Target, an RNA-binding S4 domain-containing protein from Alphaproteobacteria: MAGDEKASLRIDKWLWYARFFKTRSIASTVCNGGRVRIGGKAVSKASQLIKPDDVLTFTQGANIRVVKILALGSRRGPAPEARELYEDLAPIDNQKSPKAVPIGNTAVRDMGAGRPTKKDRRDIDKLREAD

Starting nanobody, numbered sequentially along the chain: QVQLVESGGGLVQAGGSLRLSCTASGYNFFVEIMAWYRQAPGKERELVAAIKVNGRTIYADSVKGRFTISRDNTKNTVSLQMDSLKPEDTAVYYCNAGVILFRTLGLEEFWGQGTQVTVSS

Here is the predicted structure of the unmutated complex.
């Protein structure tokens, strides 16, 4: 391999490095509590490994964060250093309150029209997990 | 709530091209995967193409090399460029999205109402 940099890191440690949680114990609790996803996959263990380019969705207090991992980091550094570890894909300031109740074309959950085949569902599931 | 709105369907001669578009709108959600499915009369709905937020794609064998899926993550828009269209491509095309809702962190699937594509000889 080129270089000896880490290829992955535990998700709870990374969340702590990136300063999303004050302690690693809190980060672990959030991960074990089912409040974190990597892409579309729910995280079941705080020891789950992550890598650069993974997209995390998780609860931070009353807020939801969606971040793309840019770097794993080597420590829990000061806030400016921590902010360099990720790209914020859903900034809290840009999360808008719902406008007036939506009217018009509503996305339709399955209304009894044809269903995807089992093969197609497997292909989608494989795509979802391919990171 | 999430709404999916398709556009771009229509009538085209064999060998022609169409570009379908679909936008996911609403608040407090994240679109993880967007896809196009199609259903011809009397047939099962089949996956045409899908694209993940990171740009990774899949295609049905019947459309590889002719169709290209792309997405704009800032607008939550997916497009399907359909080239070298054949009469066999005639179907209703449905936009589909796998969405993480912020209130629950639940992964849910949403469908558009469909847009007709008709390819004549």
């Amino acid at each position: 391999m080129a270089g000896d940099e880490k290829a992955s890191l535990r998700i709870d440690k990374w969340l702590w490095y990136a300063r999303f949680f004050k302690t690693r114990s809190i980060a672990s609790t959030v991960c074990n509590g089912g409040r974190v996803r990597i892409g579309g996959k729910a995280v079941s263990k705080a020891s789950q490994l992550i890598k650069p380019d993974d997209v995390l969705t998780f609860t931070q207090g009353a807020n939801i964060r969606v971040v793309k991992i840019l770097a794993l980091g080597s420590r829990r550094g000061p806030a400016p250093e921590a902010r360099e570890l990720y790209e914020d894909l859903a900034p809290i300031d840009n999360q808008k309150s719902p406008k007036a109740v939506p009217i018009g074309n509503t996305a339709v959950r399955d209304m009894g029209a044809g269903r995807p085949t089992k093969k197609d569902r497997r292909d989608i599931d494989k795509l979802r997990e391919a990171d | 709530q999430v709404q999916l709105v398709e556009s771009g369907g229509g009538l085209v001669q064999a060998g022609g091209s169409l570009r379908l578009s679909c936008t996911a709108s609403g608040y407090n959600f994240f679109v993880e995967i967007m896809a196009w499915y199609r259903q011809a009369p009397g047939k099962e709905r089949e996956l045409v193409a899908a694209i993940k937020v990171n740009g990774r794609t899949i295609y049905a064998d019947s459309v590889k090399g002719r169709f290209t899926i792309s997405r704009d993550n800032t607008k939550n828009t997916v497009s399907l460029q359909m080239d070298s269209l054949k009469p066999e491509d005639t179907a209703v095309y449905y936009c589909n999205a796998g969405v993480i809702l912020f209130r629950t962190l639940g992964l849910e699937e949403f469908w558009g109402q469909g847009t007709q594509v008709t390819v004549s000889s």

All structures here are computed, and each effect on binding is judged from the modelled interface rather than measured.

## Step 1: positions 57 and 105

The starting nanobody, our first reference, receives two swaps: T to Y at position 57 in CDR2, and L to D at position 105 in CDR3. The binder's T57 only grazes target L127. L105 rests against target R35 and I64, and its backbone hydrogen-bonds to target R37.

The pair is predicted to impair binding and is dropped. No reliable pose emerges, so there are no new contacts to read. One plausible cost is placing a charged carboxylate where leucine made nonpolar contact.

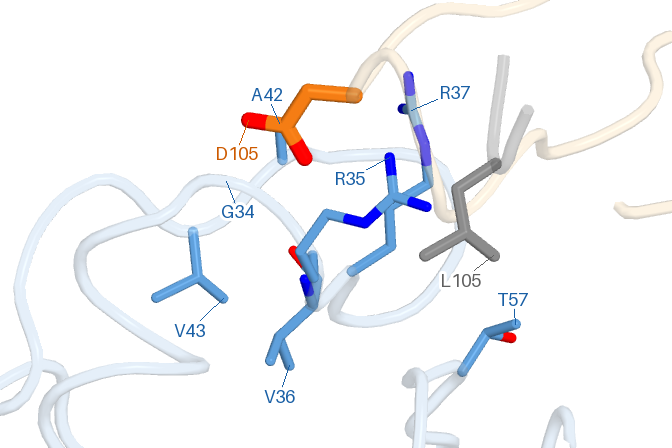
L to D at position 105, overlaid on the reference pose near target R35, V36 and R37, with the old side chain gray, the new one orange and target residues blue. Throughout, dashed lines are the polar contacts of just the one model drawn; a bond that most other predictions lack is treated as absent in the text.

## Step 2: positions 32 and 107

The swaps are E to V at position 32 in CDR1 and L to F at position 107 in CDR3. E32 touches target G39 and forms a salt bridge with target R128, an arginine that L107 also leans on.

The predicted effect is negative, and the reference stands. Again the model cannot place the binder with confidence. Valine cannot keep the salt bridge, and phenylalanine may crowd the arginine, but the two explanations cannot be separated.

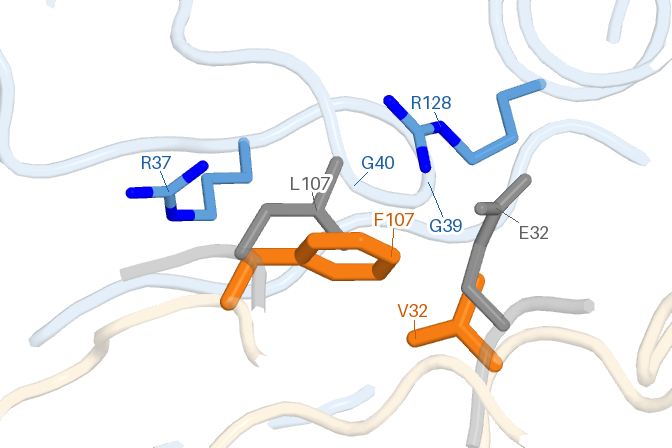
E to V at position 32 and L to F at position 107, with target R37, G39 and R128.

## Step 3: positions 32, 54, 58 and 105

This step makes E to T at position 32, N to D at 54, I to T at 58 and L to Y at 105. E32 pairs with target R128, and in CDR2, N54 hydrogen-bonds to target D131 while I58 covers target D123 and L127. L105 lies on target R35 and I64.

Together they are predicted to impair binding, and none is kept. The pose is too uncertain to interpret. On chemistry alone, the set removes a salt bridge, shrinks a hydrophobic contact and puts an acid beside an acid.

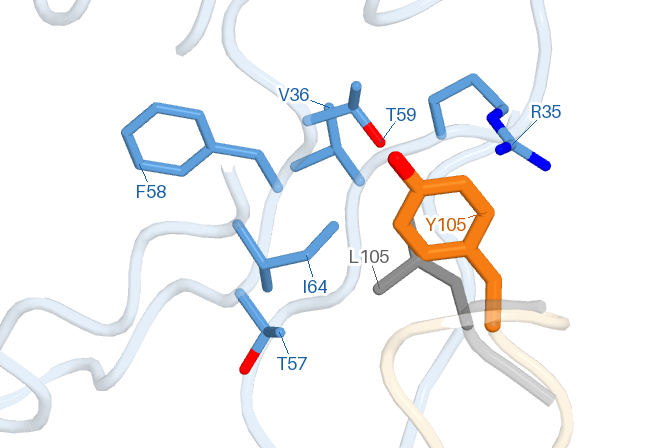
L to Y at position 105, overlaid on the reference pose near target R35, F58, T59 and I64.

## Step 4: positions 54 and 105

Next come N to T at position 54 and L to F at position 105. N54 has its hydrogen bond to target D131, and L105 contacts target R35, R37 and I64.

The predicted effect is strongly positive, and this design becomes the reference. F105 keeps the backbone bond to target R37 and spreads across target R35, V36, R37, T57, F58 and T59. T54 gives up D131 and merely brushes target V55 and L89. Nearby, binder F102 gains a backbone hydrogen bond to target R35.

A flat, nonpolar ring probably covers this largely β-strand surface better than leucine does. The contacts point to F105, although the threonine arrives with it and may contribute.

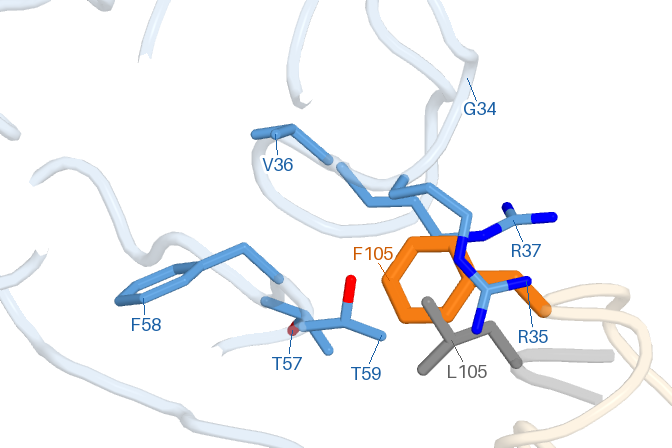
L to F at position 105, with target R35, V36, R37, T57, F58 and T59.

## Step 5: positions 28 and 107

We take N to W at position 28 in CDR1 and L to V at position 107. In the reference, N28 hydrogen-bonds to the backbones of target A62 and Q95, and L107 sits against target R128.

These swaps are predicted to impair binding and are set aside. W28 lies on target P98 without either hydrogen bond, and V107 hardly reaches target R37 and R128. Binder F30, I33 and I100 each lose a contact too, suggesting that the bulky indole or the shorter valine shifts how the loops sit.

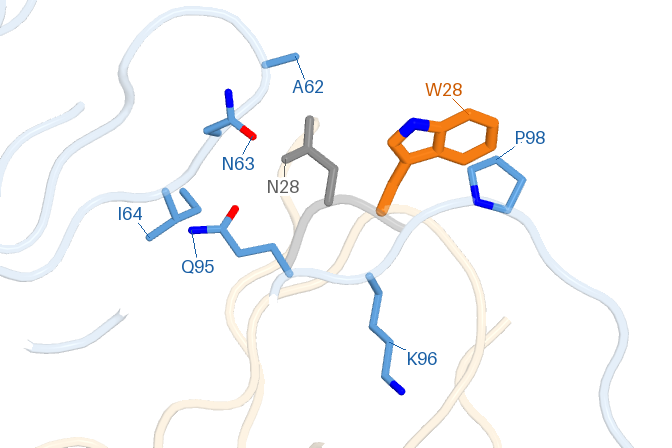
N to W at position 28, with target A62, Q95, K96 and P98.

## Step 6: positions 102 and 105

Both swaps fall in CDR3: F to P at position 102 and F to L at position 105. F102 contacts target T59, A62, N63 and I64, with a backbone hydrogen bond to target R35. F105 covers target R35 to R37 and T57 to T59.

The pair is predicted to impair binding severely, so both phenylalanines stay. P102 touches only target I64, and L105 no longer packs against target V36, R37 or T57. Proline has no backbone NH and restricts loop shape, which may compound the smaller footprint of leucine.

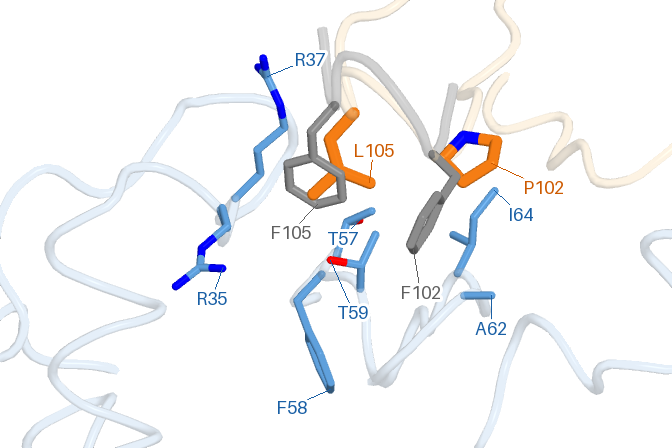
F to P at position 102 and F to L at position 105, with target R35, R37, T59, A62 and I64.

## Step 7: positions 26 and 105

Here G to Q at position 26 in CDR1 accompanies F to L at position 105. G26 lightly touches target S97 and P98, while F105 holds its broad patch on the target strands.

The predicted effect is strongly negative, and the reference is unchanged. Q26 only skims target N94 to S97. L105 packs against target R35, T59 and I64, and binder F102 loses its bond to R35. Two different designs that restore leucine now show large predicted losses, strengthening the case for the ring, although neither changes it alone.

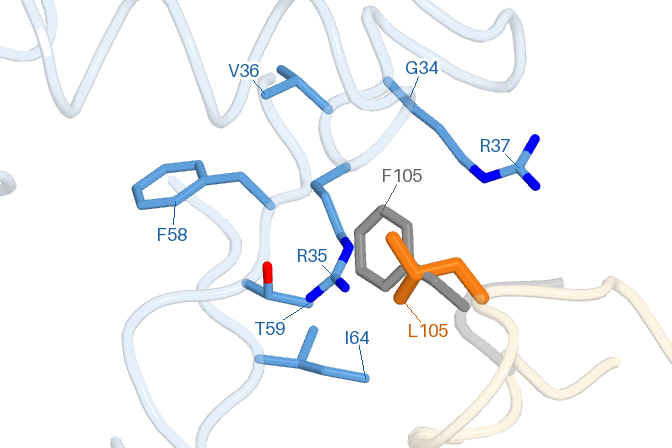
F to L at position 105, with target R35, R37, F58, T59 and I64.

## Step 8: positions 52 and 98

The swaps are K to Y at position 52 in CDR2 and G to Q at position 98 in CDR3. K52 lies along target L127 and R128 and hydrogen-bonds to the backbones of both, as well as that of A130. G98 has no consistent target contact.

This combination is predicted to improve binding and gives a new reference. Y52 retains the packing on target L127 and R128 without the hydrogen bonds, while Q98 adds a hydrogen bond to R128. An aromatic ring suits leucine and the aliphatic stem of arginine, and glutamine offers a polar partner that glycine could not. Either may account for the gain.

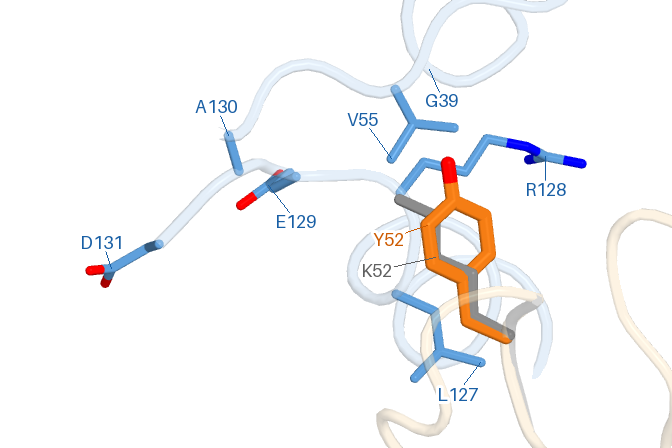
K to Y at position 52, with target L127, R128, A130 and D131.

## Step 9: positions 27 and 106

Consider Y to V at position 27 in CDR1 with G to E at position 106 in CDR3. Y27 makes no lasting contact in this reference, and G106 just reaches target R37.

The predicted effect is sharply negative, and the pair is discarded. With no dependable pose, contacts cannot explain it. Glycine allows backbone angles that other residues disfavor, so replacing it next to F105 may distort the loop, however attractive an acid near R37 looks.

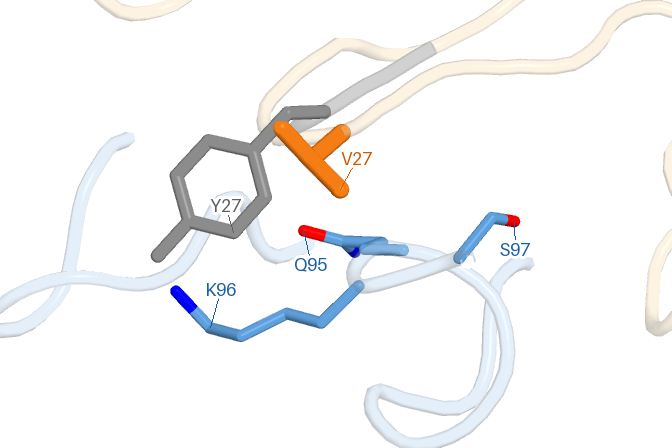
Y to V at position 27, overlaid on the reference pose near target Q95, K96 and S97.

## Step 10: positions 27, 28, 56 and 102

This step combines Y to V at position 27, N to G at 28, R to K at 56 in CDR2 and F to R at 102. Y27 has no regular partner, and N28 bonds to the backbone of target A62. R56 touches target L127 and bonds to the backbone of E129. F102 covers target T59 and G61 to I64 and bonds to R35.

The set is predicted to improve binding, and all four swaps enter the reference. V27 and G28 make no persistent contacts, but R102 now hydrogen-bonds to the backbone of target A62. K56 bonds to the backbones of target K126 and E129 and forms a salt bridge with D131. Binder E32 also gains a salt bridge to target R37.

Lysine plausibly suits the exposed carbonyls and acidic end of the target chain, though no swap is isolated. Since V27 is tolerated here, E106 becomes the likelier cause of the loss in step 9.

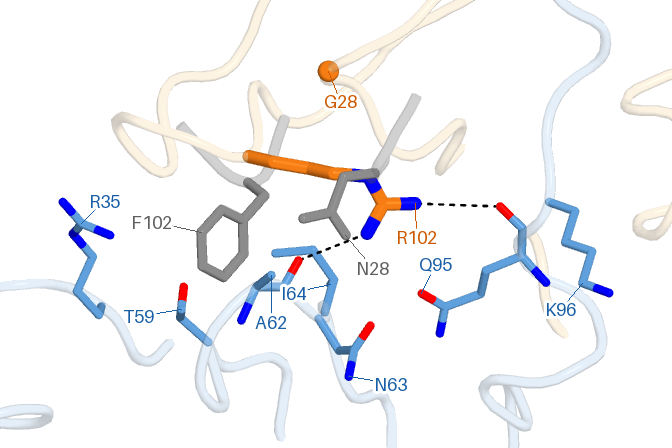
F to R at position 102 and N to G at position 28, with target R35, A62, I64 and Q95.

## Step 11: positions 26, 29, 33 and 57

Three CDR1 swaps, G to Y at position 26, F to G at 29 and I to L at 33, join T to A at 57. G26 grazes target S97 and P98, F29 has no stable target contact, and binder T57 grazes target L127. I33 packs against target I124, L127 and R128.

A large negative effect is predicted, and none is retained. Y26 reaches target P98, A100 and P102, but L33 keeps only I124, and binder E32 loses its bridge to R37. G29 and A57 make only glancing contacts. New contacts at the edge apparently cannot offset losses on the target helix, and removing F29 may also loosen CDR1 from within.

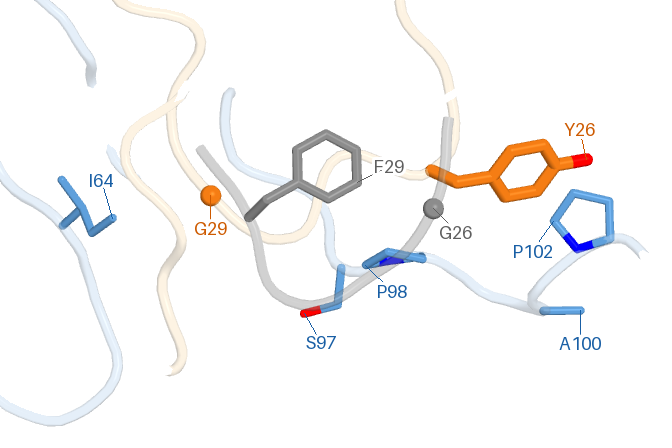
G to Y at position 26 and F to G at position 29, with target I64, P98, A100 and P102.

## Step 12: positions 52, 100, 104 and 110

We make Y to R at position 52 and, in CDR3, I to T at 100, T to L at 104 and F to R at 110. Y52 lies on target L127 and R128, and I100 on target I64. T104 brushes target R35, and F110 contacts target A107 and R109.

The set is predicted to impair binding greatly, leaving the reference in place. R52 keeps the helix contacts and adds backbone hydrogen bonds, T100 bonds to target R37, and L104 remains marginal. R110 loses both partners. Trading nonpolar surface for positive charge near target arginines may cost more than the new bonds return.

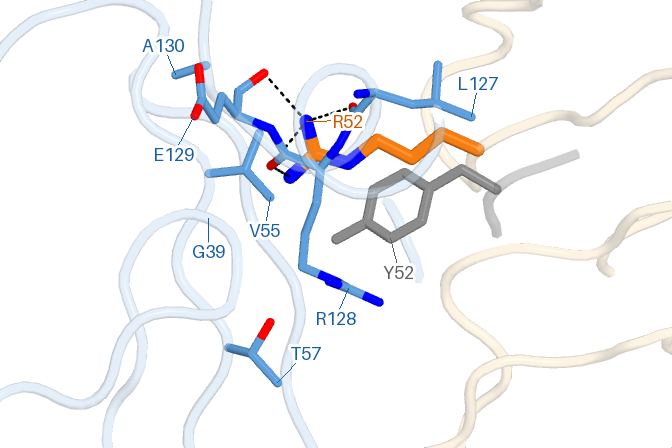
Y to R at position 52, with target V55, L127 and R128.

## Step 13: positions 26, 30, 52 and 53

The swaps are G to D at position 26, F to M at 30, Y to K at 52 and V to E at 53. G26 skims target S97 and P98, and F30 packs against target I64, V66, A90 and Q95. Y52 covers target L127 and R128, while V53 sits at the edge of target V66, L89 and A90.

The predicted effect is strongly negative, so these are dropped. D26 has no steady partner, M30 keeps only target I64 and Q95, and E53 brings a charge against target V66. K52 forms a salt bridge with target D131, but binder K56 loses that bridge and both backbone bonds. The lysines may compete for one site while the hydrophobic patch is less well covered.

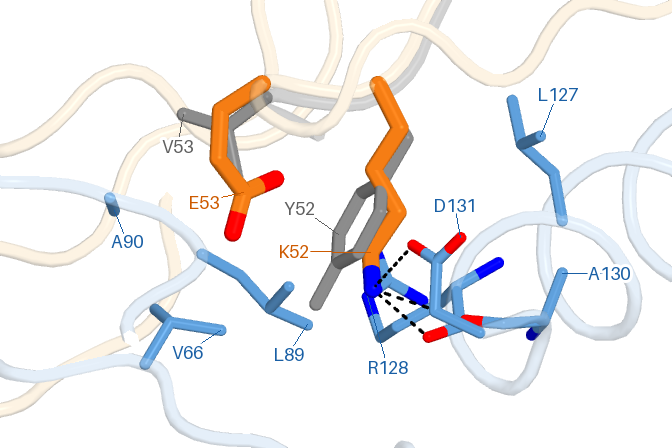
Y to K at position 52 and V to E at position 53, with target V66, L127, R128 and D131.

## Step 14: positions 52, 53, 57 and 105

Now we have Y to I at position 52, V to W at 53, T to L at 57 and F to W at 105. Y52 rests on target L127 and R128. V53 lightly touches target V66, L89 and A90, as binder T57 does target L127. F105 contacts target R35 to R37, T57, F58 and I64.

These swaps are predicted to impair binding heavily and are not kept. No trustworthy pose is found, so the cause stays open. Two tryptophans may simply be more bulk than the interface can hold.

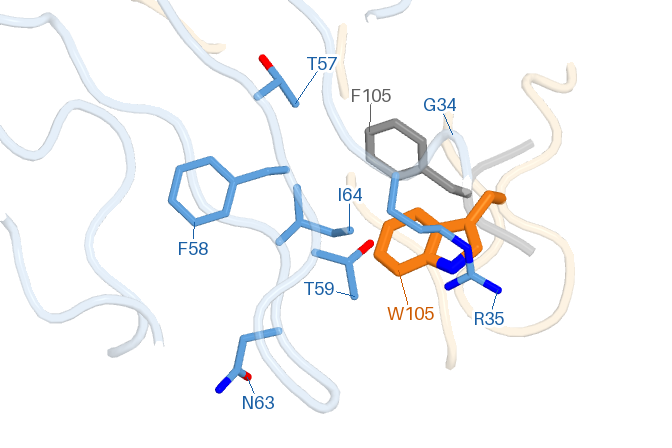
F to W at position 105, overlaid on the reference pose near target R35, T57, F58 and I64.

## Step 15: positions 52 and 107

The swaps are Y to T at position 52 and L to I at position 107. Y52 packs against target L127 and R128, whereas L107 now only brushes target R37.

The predicted effect is strongly negative, and the reference holds. T52 touches target L127 and bonds to D131 but loses R128, while I107 contacts target R37 and R128. Binder I33 loses target L127, and E32 loses its bridge to R37. Threonine may be too short to replace the ring, or isoleucine may disturb the two arginines.

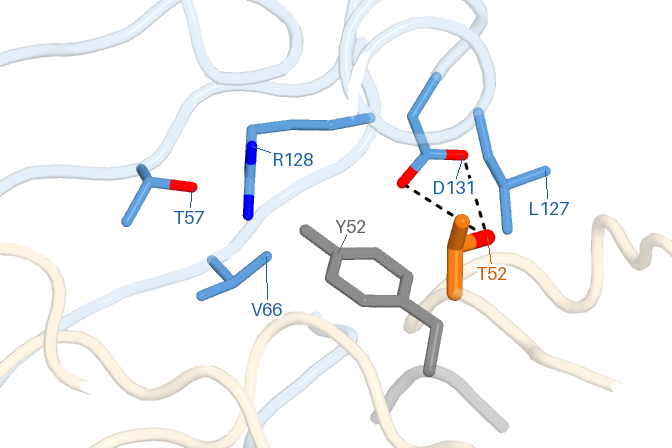
Y to T at position 52, with target L127, R128 and D131.

## The resulting design

The best design overall is the reference from step 10: QVQLVESGGGLVQAGGSLRLSCTASGVGFFVEIMAWYRQAPGKERELVAAIYVTGKTIYADSVKGRFTISRDNTKNTVSLQMDSLKPEDTAVYYCNAQVILRRTFGLEEFWGQGTQVTVSS

It carries V27, G28, Y52, T54, K56, Q98, R102 and F105. Its modelled interface is confident, and it is predicted to bind far better than the start.

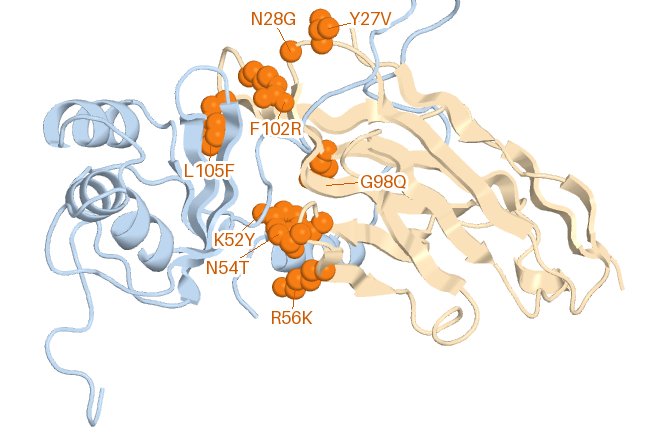
The whole final complex, with the target pale blue, the binder pale orange and side chains that differ from the start as orange spheres.

## What the target wants

The predictions favor nonpolar coverage of two surfaces. On the target strands, binder F105 covers R35 to R37, T57, F58 and I64, while binder F30 and I100 add hydrophobic contact around I64. On the target helix, binder I33, Y52 and I58 surround L127, with framework Y37 and L47 against target I124. Framework R45, F110 in CDR3 and framework W111 hold the target loop from A107 to P116.

Around these surfaces, the predictions favor specific polar partners: an acid at binder position 32 for target R37 and R128, glutamine at 98 for R128, lysine at 56 for D131 and nearby backbone, and arginine at 102 for the backbone of A62.

Designs fare worse in the predictions when they replace F105 or Y52, remove E32, put proline at 102, replace glycine at 26 or 106, or exchange nonpolar residues for charged ones at 53 or 110. Because swaps always come in groups, these are tendencies rather than rules for single residues.